Substitutions in a minibinder against an AbiEii/AbiGii toxin family protein

The site on this bacterial nucleotidyl transferase, an AbiEii/AbiGii toxin family protein, poses a problem of mixed chemistry. Its largely helical surface sets hydrophobic side chains among charged ones, so a binder has to cover the former without burying the latter unpaired.

Target sequence: MTNLERHEIFEIEVLEKLKKSGLLEPLVFGGGTMLRLCHELPRYSVDLDFWFIKTVEEDAHFSRLCQALAEHYEITDAATKYHTLLCEIRSPHYPRRLKIEIRRELEQETRDYYNRNRFTFLLDKLRFVDYAG

Starting binder, 66 residues: SRRRRIAFLLSEMQDLVRDLLREYPDNEEIREIAASFNEEISKAGPEQVVAVMEKHLKRLKEVVFR

The two are predicted to dock like this:
Amino acid sequence: MTNLERHEIFEIEVLEKLKKSGLLEPLVFGGGTMLRLCHELPRYSVDLDFWFIKTVEEDAHFSRLCQALAEHYEITDAATKYHTLLCEIRSPHYPRRLKIEIRRELEQETRDYYNRNRFTFLLDKLRFVDYAG
Amino acid sequence: SRRRRIAFLLSEMQDLVRDLLREYPDNEEIREIAASFNEEISKAGPEQVVAVMEKHLKRLKEVVFR
């Protein structure tokens, strides 16, 4: 299993933990993974990119997300910026750090992008369920 | 594990299906695909779950973005 394939498994593991904690509920998946899948770029992504789709206290939500990740991973970077929230984590079980970015602003046409991202994510990640064996 | 990853993705798909039914309450095709998905997934063994999910995701995507 390549380092990039191990990184995809890391992403799924992190997403699973965040979903179990309810932390994905106000977020939509987007960014480079969508570009990769829709435009036939290499299928391995490096980052988890999100947008807020629901109105929440964004900085408080991000703080809870970081706290949940810190229970399992080393936080190597965390930043609260005007337009983005960034958390970077490391695990001794995976060869690469994982960057999690959440954008505060959601542009127009958001419903179509939100749903398209969900289809693309599911179809892509279903191909990786067997790699961990 | 494989089982946990499938359970997570299945949960995400079930959330998507529920949201689509709410967003498109008058779309008979989406209702029919959702019903088919629920029936087939309830009968699917471990070897069929991924194929059932992939089949129905493709069907829903075609209807939503036609």
């Amino acid at each position: 299993m390549t380092n990039l394939e191990r990184h995809e498994i890391f992403e799924i593991e992190v997403l699973e933990k965040l979903k179990k904690s309810g932390l994905l509920e106000p977020l939509v998946f987007g960014g480079g993974t969508m570009l990769r899948l829709c435009h036939e770029l290499p299928r391995y992504s490096v980052d988890l990119d999100f947008w807020f789709i629901k109105t929440v206290e964004e900085d408080a939500h991000f703080s809870r997300l970081c706290q949940a990740l810190a229970e399992h991973y080393e936080i190597t970077d965390a930043a609260t910026k005007y337009h983005t929230l960034l958390c970077e984590i490391r695990s001794p079980h995976y060869p690469r750090r994982l960057k999690i970015e959440i954008r505060r602003e959601l542009e127009q046409e958001t419903r179509d992008y939100y749903n398209r991202n969900r289809f693309t994510f599911l179809l892509d990640k279903l191909r990786f369920v067997d790699y961990a064996g | 594990s494989r089982r946990r990853r499938i359970a997570f993705l299945l949960s995400e798909m079930q959330d998507l299906v529920r949201d689509l039914l709410r967003e498109y309450p008058d779309n008979e095709e989406i209702r029919e695909i959702a019903a088919s998905f629920n029936e087939e997934i309830s009968k699917a063994g471990p070897e069929q779950v991924v194929a059932v999910m992939e089949k129905h995701l493709k069907r829903l995507k075609e209807v939503v973005f036609r």

All structures and effects on binding are computational judgments from a model of the interface, not measurements. Substitutions are in the binder, and the residues named as contact partners are the target's. Each round modifies the parent sequence, the best design so far, which changes only where stated.

Round 1. The substitutions p.Met53Leu + p.Lys61Arg + p.Phe65Thr alter helix 3, where Met53 touches Leu126, Lys61 touches Phe119, and Phe65 covers Asp112, Asn115, Arg116 and Phe119. Put simply, the variant is predicted to stick less tightly. No reliable pose emerges to explain why.

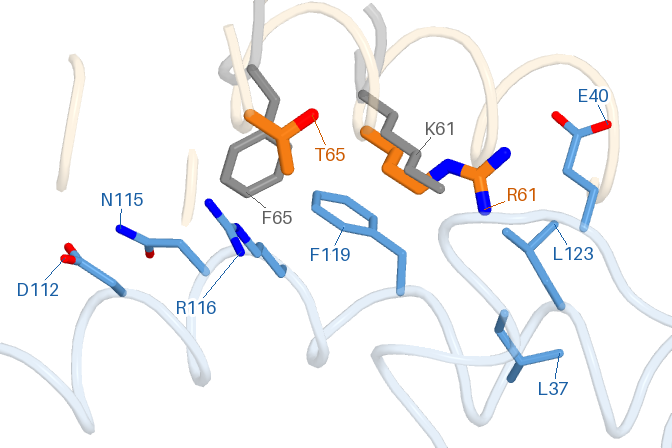
Binder p.Phe65Thr + p.Lys61Arg near target Arg116 and Phe119, with old side chains gray, new ones orange and target residues blue. Here and below, any dashes link polar atoms that lie close in one sampled model; the description keeps to bonds found in a majority of the models.

Round 2. In helix 1, p.Arg5Met replaces an arginine resting on Ile12. Predicted affinity is seemingly higher than that of the parent sequence, and the substitution is kept. Met5 reaches Ile9, Ile12 and Val129, a nonpolar cluster that probably suits a flexible, uncharged side chain.

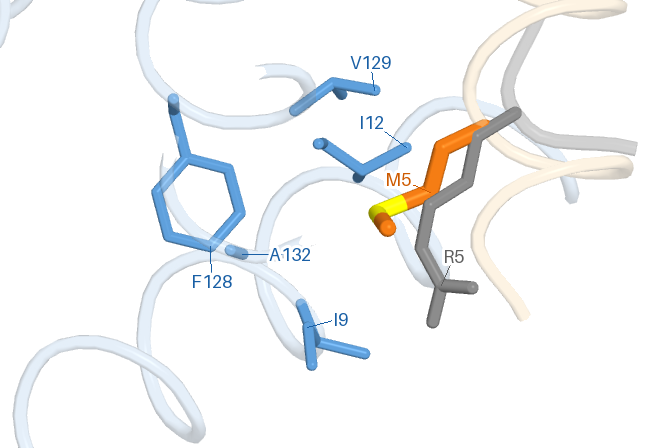
Binder p.Arg5Met near target Ile9, Ile12 and Val129.

Round 3. This round combines p.Phe8Tyr + p.Glu23Asp + p.Glu54Pro + p.Leu57Phe. Phe8 contacts Leu15, Glu16, Lys19 and Phe121; Glu23 pairs with Arg111 and Asn115; Glu54 grazes the target; Leu57 meets Phe119, Leu122 and Leu123. Predicted binding deteriorates sharply, with no dependable pose. Proline may disrupt helix 3, but its effect is not isolated.

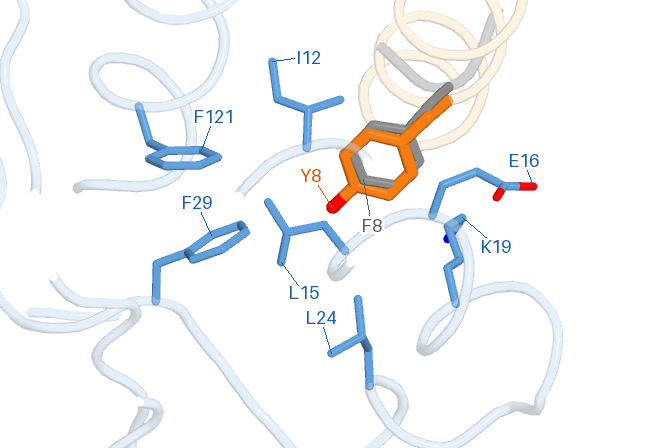
Binder p.Phe8Tyr near target Leu15, Lys19 and Phe121.

Round 4. In helix 3, p.Arg59Ala removes a side chain with no steady target contact. Modelled binding resembles that of the parent sequence, which stands. Ala59 makes no lasting contact either, suggesting a position outside the interface.

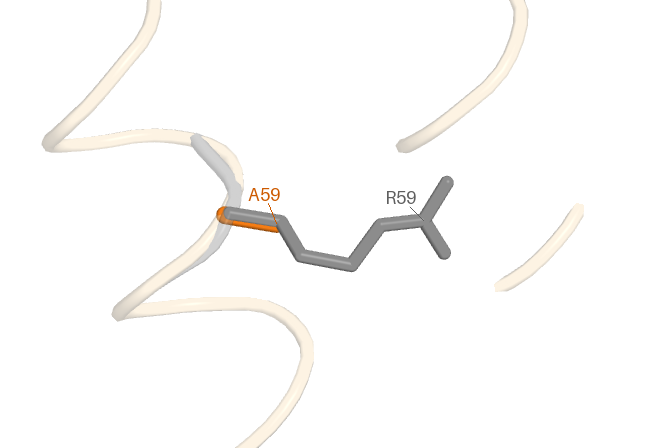
Binder p.Arg59Ala, with no target residue close enough to draw.

Round 5. Helix 1 receives p.Arg3Glu + p.Phe8Thr + p.Leu16His. Arg3 has no stable partner, Phe8 lies against Leu15 and Phe121 among others, and Leu16 contacts Arg118 and Phe119. With these introduced, predicted affinity falls steeply. The pose is uncertain, though losing two hydrophobic side chains without compensation is a plausible cause.

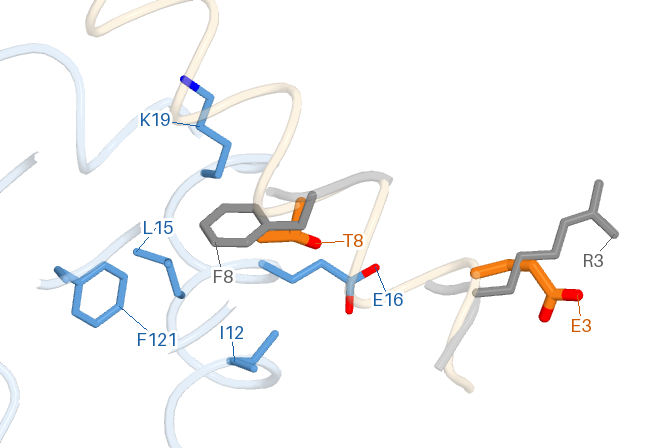
Binder p.Phe8Thr + p.Arg3Glu, with target Leu15, Glu16 and Phe121.

Round 6. The substitutions p.Leu20Ile + p.Val50Leu + p.Lys58Gln affect residues touching Phe119, Leu126 and Asp130, and Leu123, respectively. In terms of predicted binding, the set is an improvement and enters the parent sequence. Ile20 keeps Phe119, Leu50 meets Val129 and Asp130, and Gln58 only brushes Leu123 and Arg127. This round alone cannot apportion the gain.

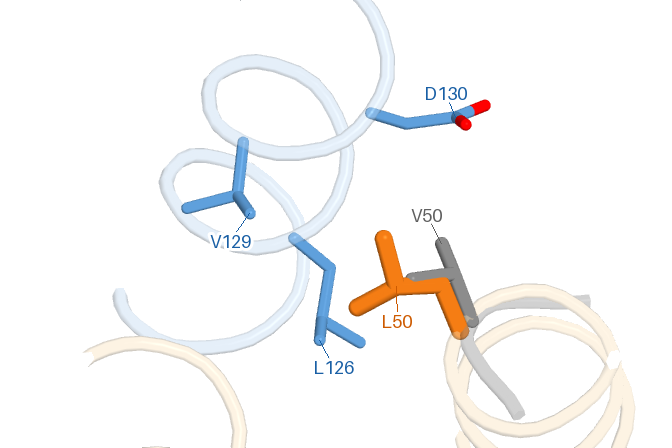
Binder p.Val50Leu near target Leu126, Val129 and Asp130.

Round 7. The reversion p.Leu50Val shortens the helix 3 residue lying on Val129 and Asp130. Put simply, it is expected to make the binder hold less tightly. Val50 returns to Leu126 and Asp130 but misses Val129. Leucine therefore contributes in its own right, probably through its longer reach.

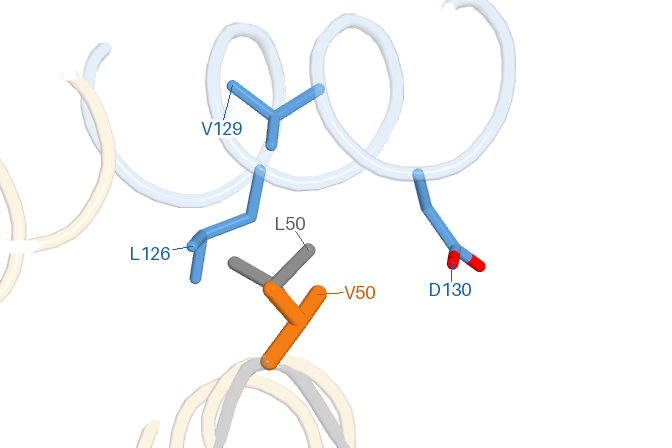
Binder p.Leu50Val near target Leu126, Val129 and Asp130.

Round 8. In helix 1, p.Leu16Gln puts an amide where leucine contacts Arg118, Phe119 and Leu122. The variant's computed affinity appears lower than that of the parent sequence. Gln16 retains only Arg118, so the likely cost in this background is hydrophobic contact that nothing adequately replaces.

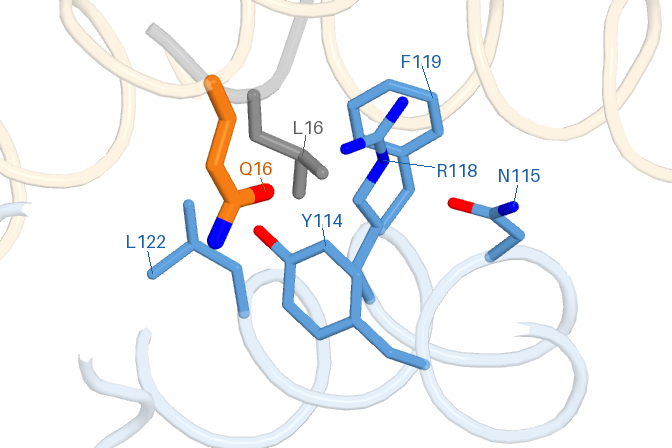
Binder p.Leu16Gln near target Arg118, Phe119 and Leu122.

Round 9. In p.Glu12Tyr + p.Met53Tyr + p.Gln58Met, the outgoing residues form a salt bridge with Lys19, touch Leu126 and skim Leu123, respectively. Modelled binding deteriorates greatly, and the pose shifts. Tyr12 reaches Leu24 and Phe29 and hydrogen-bonds to the Leu27 backbone, Met58 meets Leu123, and Tyr53 has no steady partner. The two added rings may be too bulky for the previous arrangement.

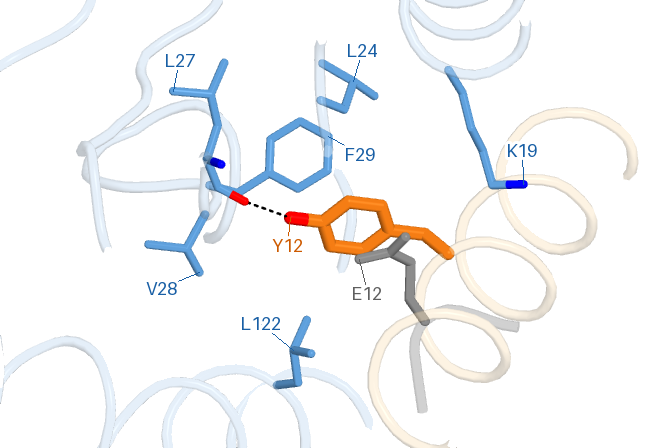
Binder p.Glu12Tyr near target Lys19, Leu24, Leu27 and Phe29.

Round 10. This round applies p.Met5Arg + p.Ser42Lys + p.Leu50Val + p.Lys61Glu. Met5 sits on Ile9, Ile12 and Val129, Ser42 in helix 2 lacks a partner, Leu50 meets Val129 and Asp130, and Lys61 touches Phe119. Predicted binding trails that of the parent sequence by far. Glu61 still touches Phe119, but Arg5 and Val50 both miss Val129. Undoing two separately supported gains probably explains much of the loss.

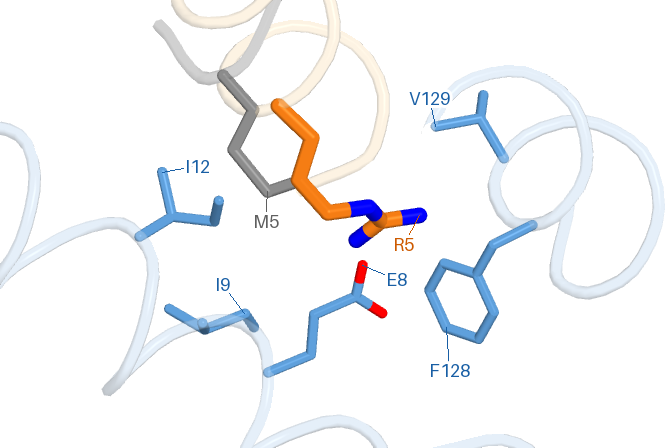
Binder p.Met5Arg near target Ile9, Ile12 and Val129.

Round 11. The substitution p.Leu16Asp charges the position contacting Arg118, Phe119 and Leu122. With it introduced, computed affinity falls. Asp16 loses Leu122 and touches Arg118 without forming a salt bridge, so its carboxylate probably pays an unrecovered cost for shedding water beside Phe119.

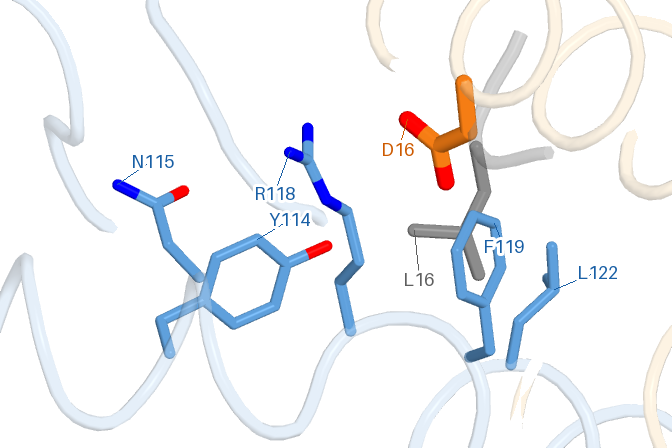
Binder p.Leu16Asp near target Arg118, Phe119 and Leu122.

Round 12. The next set is p.Arg2Ile + p.Asp15Glu + p.Gln58Met + p.Phe65Gln. Arg2 touches Gly133, Asp15 pairs with Lys19, Gln58 skims Leu123, and Phe65 spans Asp112, Asn115, Arg116 and Phe119. For predicted binding, this is a large step backward. Glu15 preserves the salt bridge and Met58 meets Leu123, but Ile2 hardly engages and Gln65 keeps only Arg116. Weaker contact at both ends of the chain may be responsible.

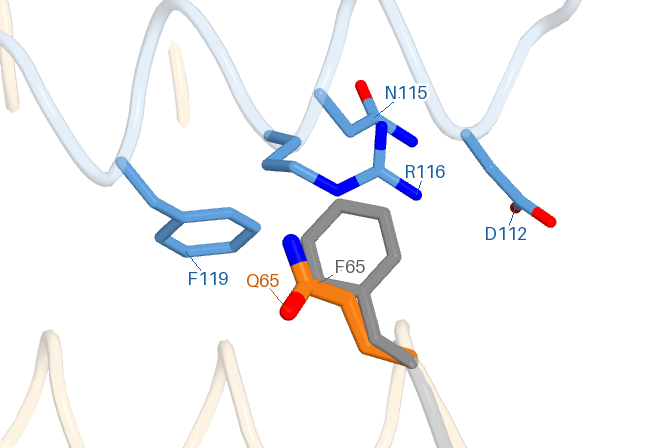
Binder p.Phe65Gln near target Asn115, Arg116 and Phe119.

Round 13. In helix 3, p.Leu57Ala trims a residue contacting Phe119, Leu122 and Leu123. Put simply, the binder is predicted to stick about as before, and the parent sequence stands. Ala57 keeps only Leu123; the contacts do not explain why this costs so little.

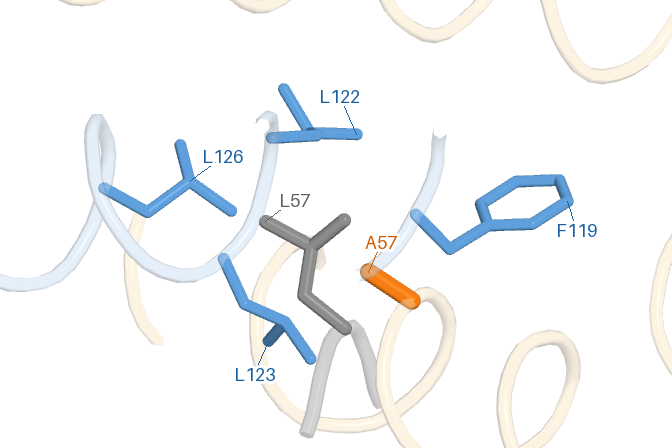
Binder p.Leu57Ala near target Phe119, Leu122 and Leu123.

Round 14. This round combines p.Leu9Tyr + p.Glu12Leu + p.Ile20His + p.Leu50Val. Leu9 contacts Phe121, Leu122, Lys125 and Leu126, Glu12 pairs with Lys19, Ile20 touches Phe119, and Leu50 meets Val129 and Asp130. Modelled affinity seems lower than that of the parent sequence. Tyr9 trades Phe121 for Phe29 and Val129, Leu12 touches Lys19 and Phe29, and His20 keeps Phe119. Val50, already unfavorable alone, could account for the decline.

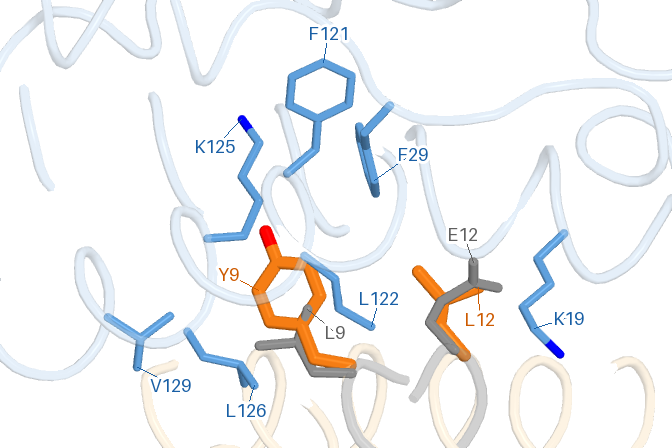
Binder p.Leu9Tyr + p.Glu12Leu near target Lys19, Phe29 and Leu122.

Round 15. In helix 3, p.Leu60Phe enlarges a residue resting on Phe119. Predicted binding deteriorates. Phe60 has the same partner, so the contacts give no clear reason, although a rigid ring may fit less well.

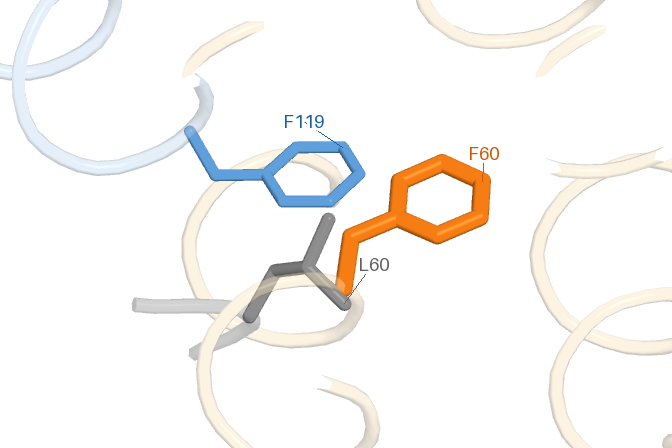
Binder p.Leu60Phe beside target Phe119.

Round 16. In p.Glu12Leu + p.Glu23Ser + p.Leu60Thr, Glu12 starts paired with Lys19, Glu23 with Arg111 and Asn115, and Leu60 against Phe119. The variant's computed binding trails that of the parent sequence. Leu12 touches only Lys19, Ser23 disengages, and Thr60 stays on Phe119. The salt bridges appear to be surrendered for too little new packing.

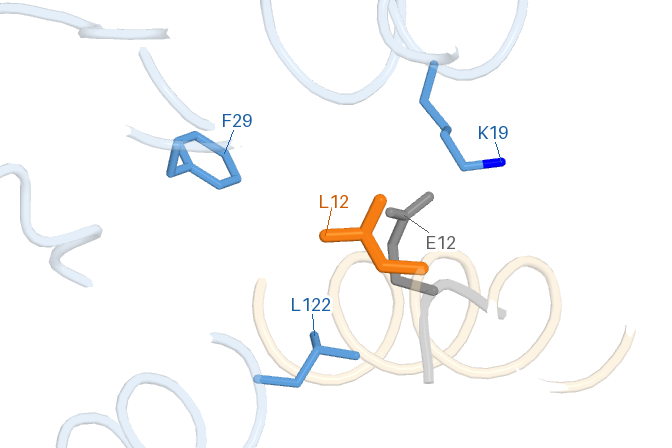
Binder p.Glu12Leu near target Lys19, Phe29 and Leu122.

Round 17. Helix 1 receives p.Glu12Lys + p.Met13Ile + p.Asp15Glu. Both outgoing acids pair with Lys19, while Met13 grazes Leu122. With these introduced, predicted affinity drops heavily, and no trustworthy pose remains. Repulsion between binder Lys12 and target Lys19 is a plausible but unisolated cause.

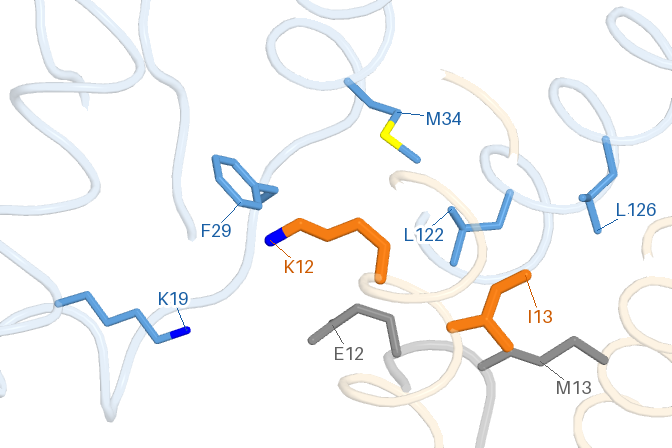
Binder p.Glu12Lys + p.Met13Ile near target Lys19 and Leu122.

Round 18. This round applies p.Phe8Thr + p.Glu12Leu + p.Leu16Gln + p.Lys61Glu. Phe8 contacts Leu15, Glu16, Lys19 and Phe121; Glu12 pairs with Lys19; Leu16 meets Arg118, Phe119 and Leu122; Lys61 touches Phe119. In terms of predicted binding, the set is a large improvement and becomes the parent sequence. Leu12 now nestles among Leu15, Lys19, Phe29 and Leu122, while Thr8 touches Ile12 and Glu16, Gln16 touches Leu122, and Glu61 hardly engages. Each substitution has appeared in a poorer variant, so context evidently matters. Possibly the smaller Thr8 frees room that Leu12 lacks beside binder Phe8.

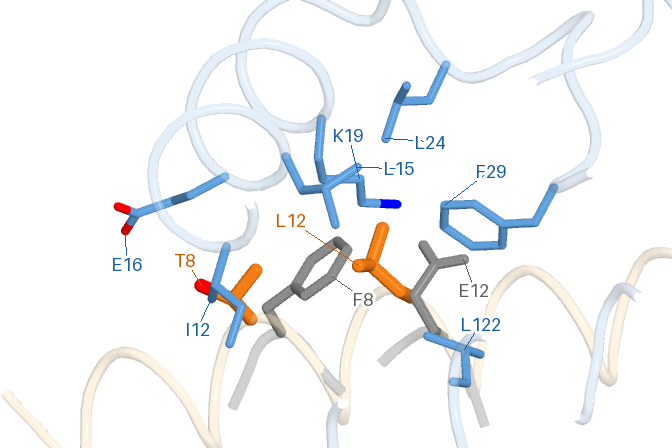
Binder p.Phe8Thr + p.Glu12Leu near target Leu15, Lys19, Phe29 and Leu122.

Round 19. At the end of helix 3, p.Phe65Asp replaces a ring that now touches only Arg116. Put simply, the binder is expected to hold much as before, and the substitution is not kept. Asp65 merely grazes Arg116, suggesting that this position matters little in the present pose.

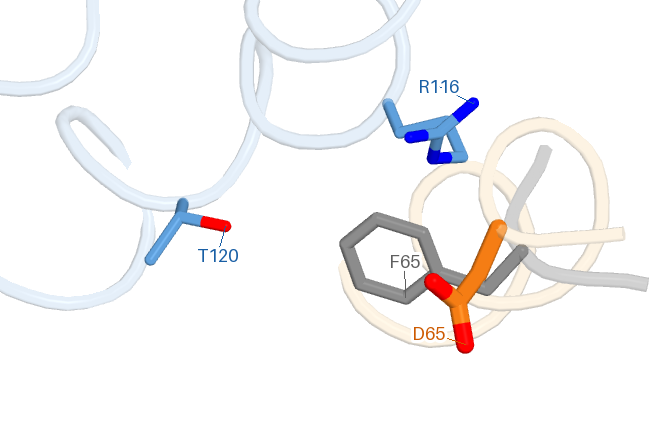
Binder p.Phe65Asp near target Arg116 and Thr120.

The best design overall comes from round 18 and is predicted, with a confidently modelled interface, to bind far better than the starting binder. It carries p.Arg5Met + p.Phe8Thr + p.Glu12Leu + p.Leu16Gln + p.Leu20Ile + p.Val50Leu + p.Lys58Gln + p.Lys61Glu.

Final binder: SRRRMIATLLSLMQDQVRDILREYPDNEEIREIAASFNEEISKAGPEQVLAVMEKHLQRLEEVVFR

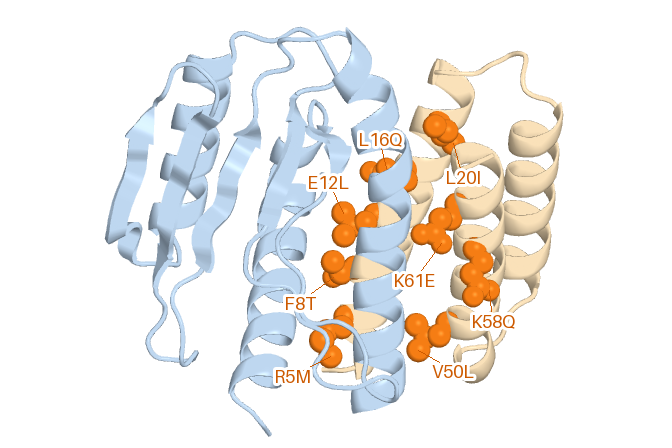
The final complex, with the target pale blue, the binder pale orange and side chains differing from the start as orange spheres.

The predictions favor flexible, nonpolar side chains on the target's hydrophobic patches. The clearest cases are binder Met5, against Ile9, Ile12 and Val129, and binder Leu50, also against Val129. Binder Leu12 fills the area between Leu15, Phe29 and Leu122, but is favored only in the set with binder Thr8, Gln16 and Glu61. Binder Leu9 and Met53 cover Leu126, and binder Ile20 and Leu60 cover Phe119. Around this core, the final model pairs binder Arg2, Arg4, Asp15, Glu23 and Glu54 with target Asp130, Glu16, Lys19, Arg118 and Arg127, respectively, although none of these pairs is tested alone.

Binder positions 57, 59 and 65 tolerate the single substitutions tried. The predictions disfavor arginine at 5, valine at 50, phenylalanine at 60 and a polar residue at 16 introduced on its own. Proline within helix 3 and a positive charge facing target Lys19 are also suspect, though the evidence against them comes only from combinations.